# A nanobody against a Bacillales group-specific protein

The target, a group-specific protein from Bacillales or possibly one domain of it: MNGKLLEKDLKKYNQIKTDLLKMSKCIECCEQENERVMYQNVTMEYSKELKQLQKALEATYGVKLCSCYKVEG

The starting nanobody: QVQLVESGGRLVQTGGSLRLSCAASGDTSSIFLVGWFRQAPGKEREFVAAIMWSTGFTYYADSVAGRFTISRDNAKNTVALQMNSLKPEDTAIYYCAAPAVSGTSRGYVYWGQGTQVTVSS

Structure prediction before any mutation:
């Protein structure tokens, strides 16, 4: 029961990390300004979602998650 | 390749509601985000809303927050923009866009042809 819930939450956490890595790659290589603005805005808010989920998972399950993805402003 | 087709744009009265749809076809496995942009005559194209394809996370421009809702339909290849409390300032051509990462190269952005929304007094 708890292992299934943790697995689901970790899957979401890892999906957000994967999406953020894709967005950072697009931001670095993007040539069009309207695309870059979209990626930057979404990246900023989505990374807050990742941090909130990490904090909730660590509090709920007593685990320590690695924040291997970094976003520099 | 990804193809995007917008639909639903029309003339509506101030205060009205309108639902736009963006249908994605082709290699949709490369899509990770769908966004809506709009461009009014004489203005720069501006971001409206985005939804993450995999998680459903949404983000809105301040000018539309609380009035517009972006969602992904049950078909999973269609994204909708529900627009409520429309104002004349919302008059624009609305475009959906999908960045796609093909695994080996830079991200691409696929754009639809656009759908006209006109909000009259």
């Amino acid at each position: 029961m708890n292992g299934k819930l943790l697995e689901k939450d970790l899957k979401k956490y890892n999906q957000i990390k994967t999406d953020l890595l894709k967005m950072s790659k697009c931001i670095e290589c993007c040539e069009q300004e309207n695309e870059r603005v979209m990626y930057q805005n979404v990246t900023m808010e989505y990374s807050k979602e990742l941090k909130q989920l990490q904090k909730a998972l660590e509090a709920t399950y007593g685990v320590k998650l690695c924040s291997c993805y970094k976003v520099e402003g | 390749q990804v193809q995007l087709v917008e639909s639903g744009g029309r003339l509506v009265q101030t205060g009205g509601s309108l639902r736009l749809s963006c249908a994605a076809s082709g290699d949709t496995s490369s899509i990770f985000l769908v966004g809506w942009f709009r461009q009014a005559p004489g203005k720069e194209r501006e971001f409206v809303a985005a939804i993450m394809w995999s998680t459903g996370f949404t983000y809105y421009a301040d000018s539309v927050a609380g009035r517009f809702t972006i969602s992904r339909d049950n078909a999973k290849n269609t994204v909708a923009l529900q627009m409520n409390s429309l104002k004349p300032e919302d008059t624009a051509i609305y475009y959906c866009a999908a960045p796609a990462v093909s695994g080996t190269s830079r991200g691409y952005v696929y754009w639809g042809q656009g759908t006209q929304v006109t909000v009259s007094s």

The site was largely helical. Target residues M23, C26, M38, Y39, V42 and Y46 offered nonpolar surface, with D19, K22, E35 and E45 adding charge. The binder met it with all three CDR loops and framework residues F37 and F47. Numbering is sequential along each chain.

All structures and binding effects here came from prediction rather than laboratory experiment. Each mutant was built on and compared with the template, the best design up to that point.

## CDR3 and CDR1

With G103->A in the binder, predicted binding stayed about where it was. The glycine had only grazed target K25, and alanine found no steady partner. Binder R106 also left target C29, at little apparent cost. The replacement was not kept.

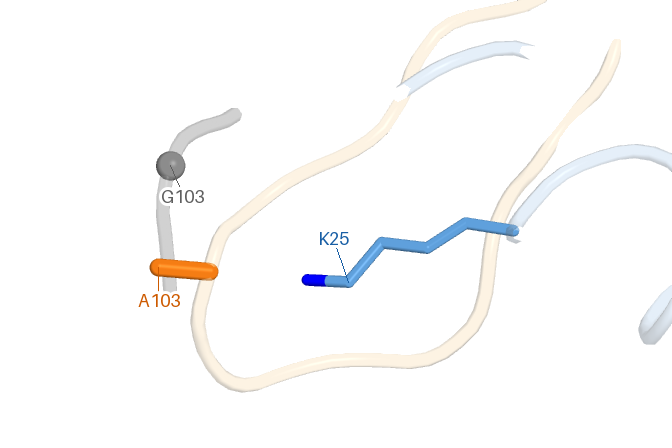
G103->A near target K25, with the old binder overlaid on the new pose, the old residue gray, the new one orange and the target blue. Throughout, dashed lines are the polar contacts of just the one model drawn; the text follows the consensus of the predictions, so the two can differ.

The outcome of S105->Q was a loss of predicted binding. Serine had merely brushed target K25, yet with glutamine the complex could not be modelled confidently. So faint a contact did not explain the loss, and the template stood.

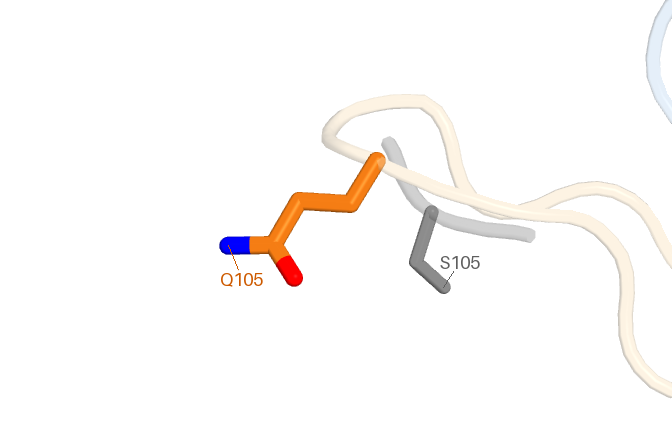
S105->Q, with no target residue near enough to show.

F32->E/P99->L/V109->G produced far looser predicted binding than the template, with no reliable pose. Binder F32 had rested on target K22, M23 and C26, P99 had lain against Y39, and V109 had skimmed E35 and Y39. A carboxylate on that nonpolar patch may have been costly, but blame could not be divided among the replacements.

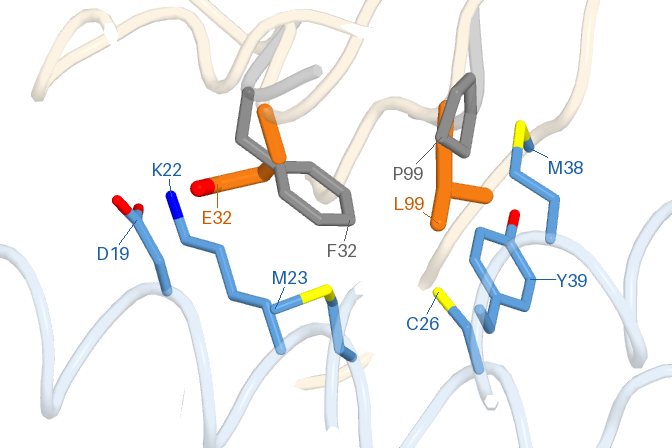
F32->E and P99->L overlaid on the earlier pose, with target K22, M23, C26 and Y39.

When it came to F32->L, predicted binding got better. Leucine kept target K22 and M23 and traded C26 for D19, while binder V109 settled against Y39. A smaller, still hydrophobic side chain may have let the loops seat more comfortably. This mutant became the template.

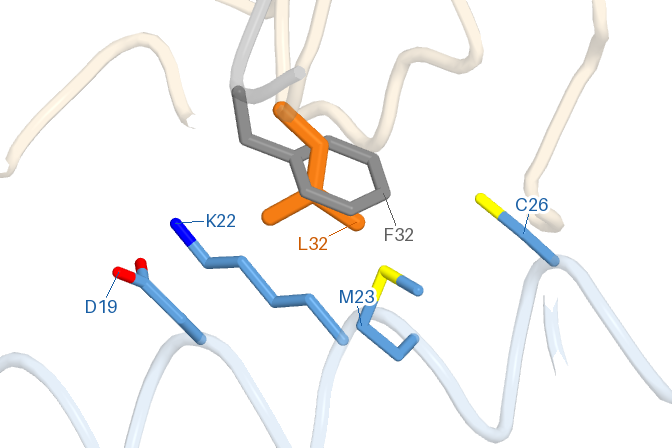
F32->L beside target D19, K22, M23 and C26.

## CDR2 along the target's helices

T55->I led to a large loss of predicted binding and was discarded. Threonine had formed a hydrogen bond with target Y46, whereas the mutant had no dependable pose. Isoleucine is bulkier and lacks a hydroxyl, so crowding or the missing bond could have been responsible.

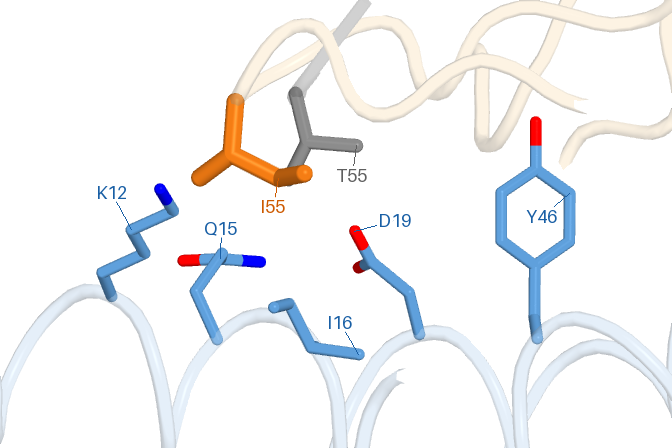
T55->I among target Q15, I16, D19 and Y46.

Compared with the template, Y59->N gave much weaker predicted binding. The tyrosine had lain across target N41, V42 and E45. Asparagine was probably too short and polar to cover that surface, though no trustworthy pose emerged to check this. Y59 stayed.

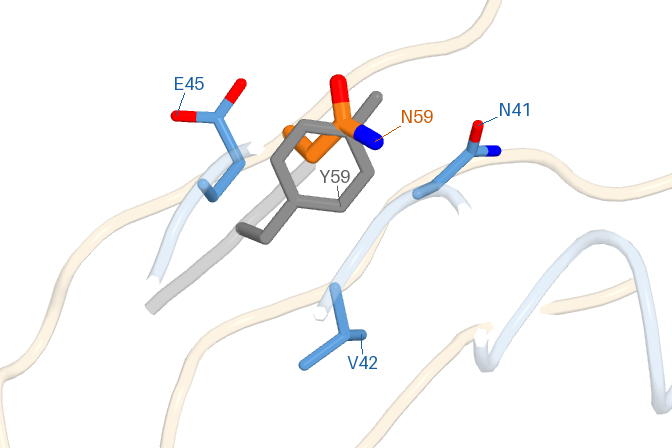
Y59->N opposite target N41, V42 and E45.

## Around target M23 and Y39

As for L32->V, predicted binding hardly moved. Valine held target K22 and M23 but no longer reached D19. Elsewhere, binder F47 gained V42 and Y59 lost N41. The patch seemed to accept hydrophobic side chains of different sizes, and the template kept leucine.

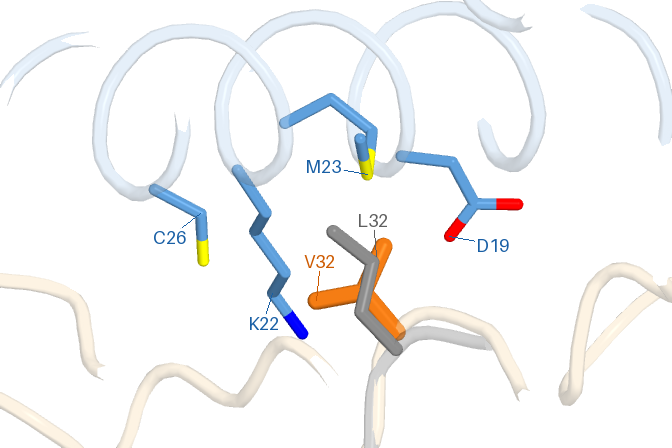
L32->V facing target D19, K22, M23 and C26.

The result of P99->R was a gain in predicted binding, and it was carried forward. Arginine lay against target C26 and Y39 as proline had, presumably through its long aliphatic stem. Binder T55 gained Q15, V109 moved from Y39 to C29, and R106 lost C29. Positive charge might have suited the nearby target E35, but no salt bridge to R99 appeared, so the cause remained uncertain.

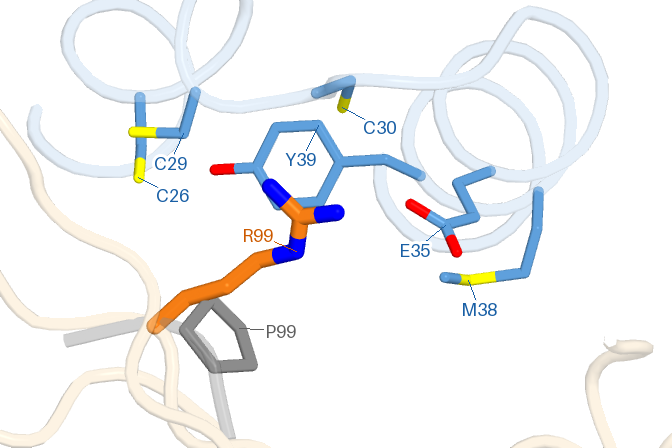
P99->R with target C26, E35, M38 and Y39.

L33->F made predicted binding far looser than the template's. Leucine had only grazed target Y39 and V42, whereas phenylalanine pressed against M23, M38 and Y39, and binder R99 formed a salt bridge with E35. However, binder V109 lost C29 and W111 lost E35. These contacts did not account for so large a drop, and the mutant was set aside.

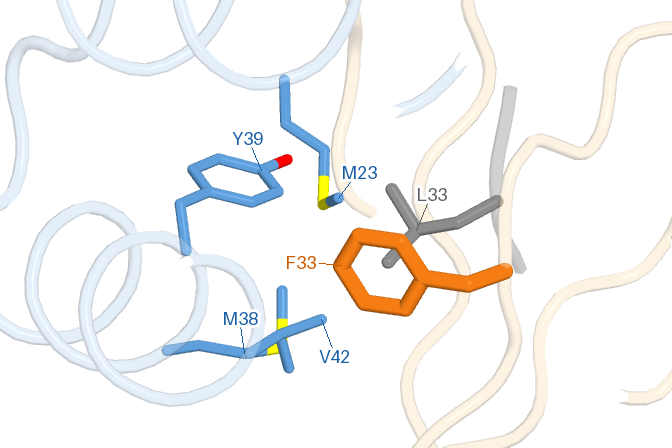
L33->F among target M23, M38, Y39 and V42.

## Positions across the three loops

With S54->K, predicted binding remained much the same. Lysine kept serine's contact with target Q15, but gave up the hydrogen bond to D19 and approached the like charge of K22. Binder V109 also lost C29. The serine's bond was apparently dispensable, though the template went unchanged.

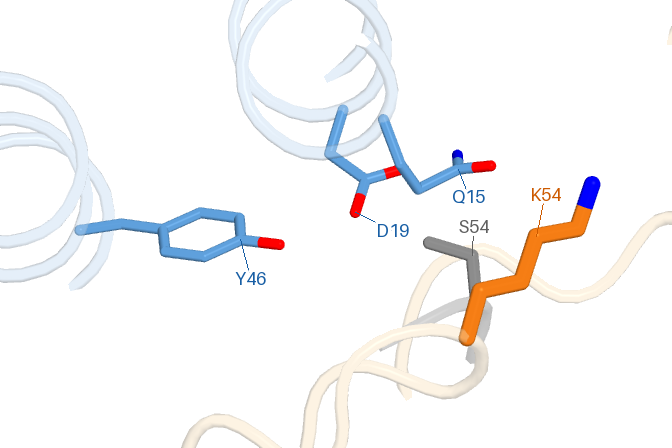
S54->K near target Q15, D19 and Y46.

A100->S brought no real change in predicted binding and was not adopted. Both residues just skimmed target C26, so the added hydroxyl seemed to have little to engage. Binder T55 lost Q15 and W111 lost E35 without an evident penalty.

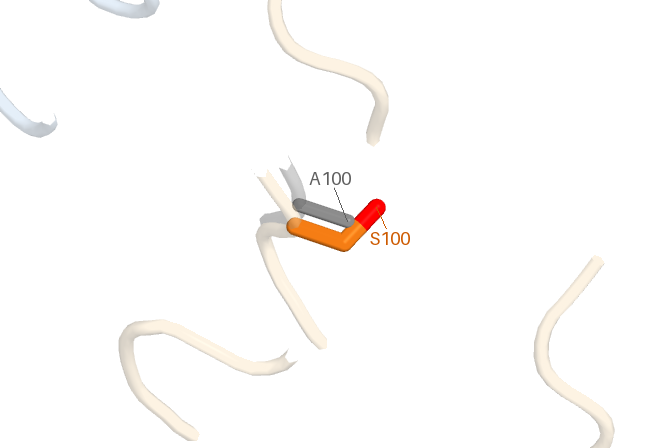
A100->S, with no target residue within drawing range.

L32->F/L33->F/S54->K produced tighter predicted binding and became the template. The restored F32 covered target K22, M23 and C26, and F33 covered M23, M38 and Y39. K54 again touched Q15 and sat close to K22. Binder R99 gained a hydrogen bond to Y39, while V109 lost C29 and W111 lost E35.

Alone, F33 had been strongly unfavorable and K54 neutral, and F32 had earlier trailed leucine. Perhaps the adjacent rings fitted around target M23 as a pair when R99 was present, but no mutant isolated that effect.

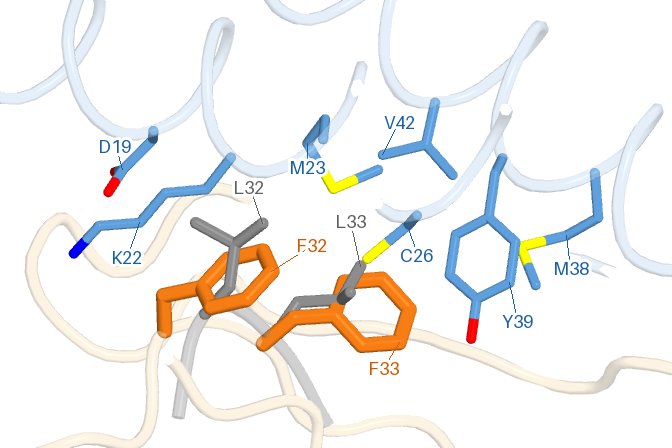
L32->F and L33->F against target K22, M23, C26, M38 and Y39.

In the case of F32->M/F33->Y/Y59->N, predicted binding got far worse, and the pose became unreliable. The mutant altered both rings on target M23, adding a hydroxyl to one, and removed the ring spanning N41, V42 and E45. Y59->N had been very damaging alone and might have sufficed here, so the other replacements could not be judged.

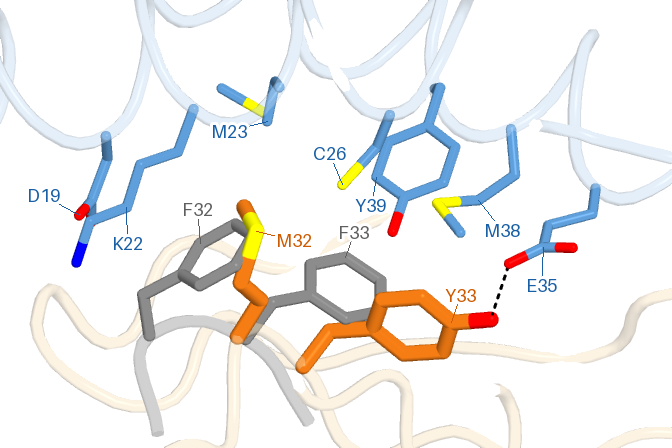
F32->M and F33->Y with target K22, M23, C26, M38 and Y39.

The outcome of S105->G was essentially unchanged predicted binding, so the template stood. Serine had no steady partner in this template, and glycine only brushed target K25. Taken with the glutamine mutant, this suggested that the loop accommodated small residues here more readily.

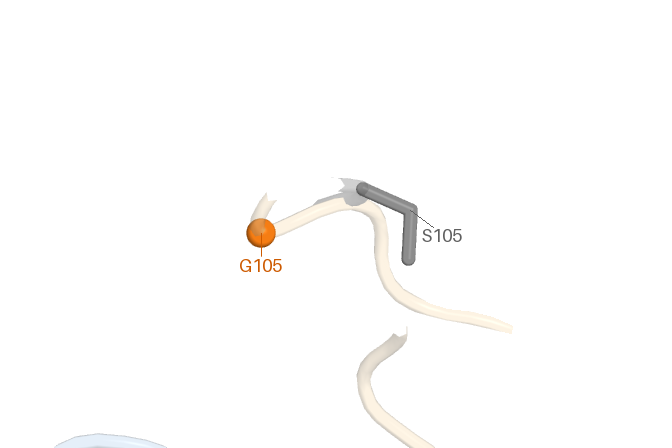
S105->G, with no target residue close enough to appear.

Relative to the template, T55->S/F57->Y/R106->H gave far looser predicted binding and no credible pose. Binder T55 had touched target Q15 and hydrogen-bonded to Y46, F57 had lain on E45, Y46 and E49, and R106 had lacked a steady contact. Losing a methyl and adding a hydroxyl may have upset a close fit around Y46, although the histidine could not be excluded. None was kept.

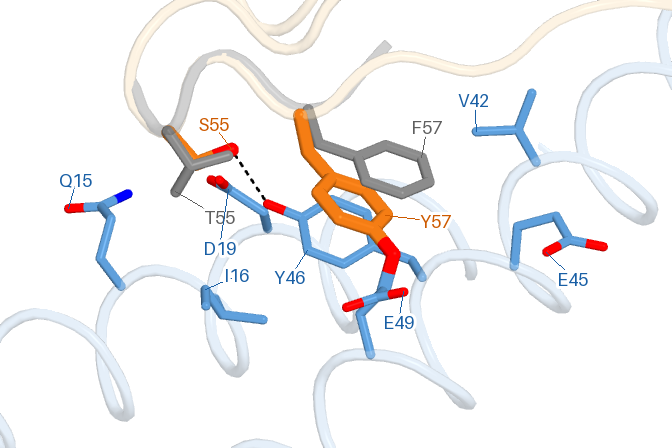
T55->S and F57->Y with target Q15, E45, Y46 and E49.

When it came to S29->F, predicted binding fell sharply, and the mutant was dropped. Serine had made no lasting target contact, and phenylalanine yielded no confident pose. The contacts offered no explanation, though a bulky ring might have distorted CDR1.

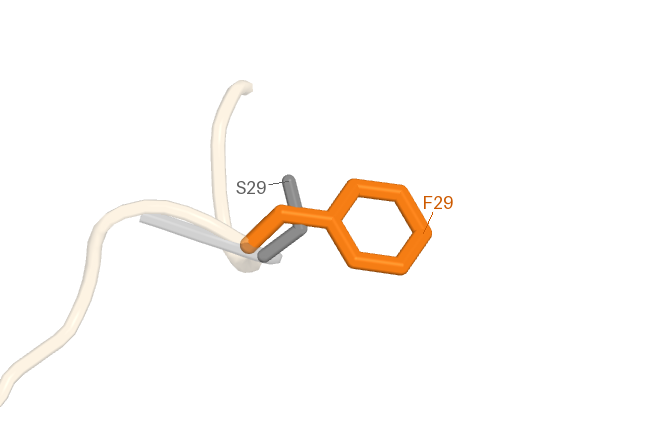
S29->F overlaid on the earlier pose, with no target residue near enough to draw.

## The interface as a whole

The best design overall: QVQLVESGGRLVQTGGSLRLSCAASGDTSSIFFVGWFRQAPGKEREFVAAIMWKTGFTYYADSVAGRFTISRDNAKNTVALQMNSLKPEDTAIYYCAARAVSGTSRGYVYWGQGTQVTVSS

It differed from the start by L33->F/S54->K/P99->R, position 32 having returned to phenylalanine. Its predicted binding was far better than the starting design's, and its interface was modelled with moderate confidence.

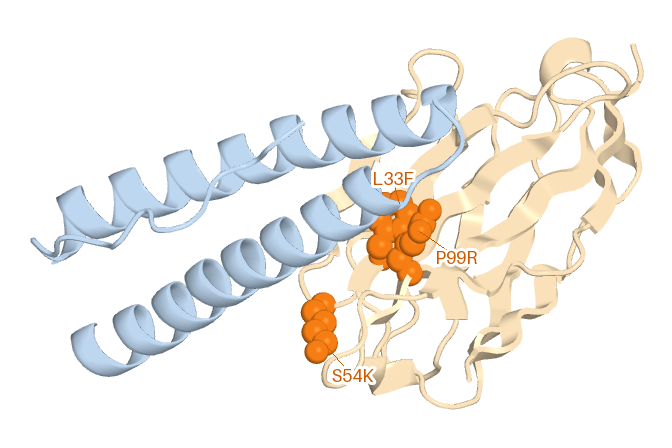
The complete complex, with the target pale blue, the binder pale orange and side chains that differ from the start as orange spheres.

The predictions favored hydrophobic cover over target M23, C26, M38 and Y39. Binder position 32 accepted phenylalanine, leucine or valine, while F33 succeeded only alongside F32 and K54. Arginine at 99 supplied both packing and a hydrogen bond to Y39. Framework F37 and F47 lay on target M38, and binder R45 paired with E35, though these were never varied.

In CDR2, the predictions favored keeping T55 with its hydroxyl toward target Y46, and the broad ring of Y59 over N41, V42 and E45. Binder M52 and F57 also packed against Y46, but neither was changed alone. Position 54 tolerated serine or lysine.

The replacements to avoid, by these predictions, were isoleucine at 55, asparagine at 59, phenylalanine at 33 on its own, and the larger side chains tried at 29 and 105, where the original serines had little or no contact with the target.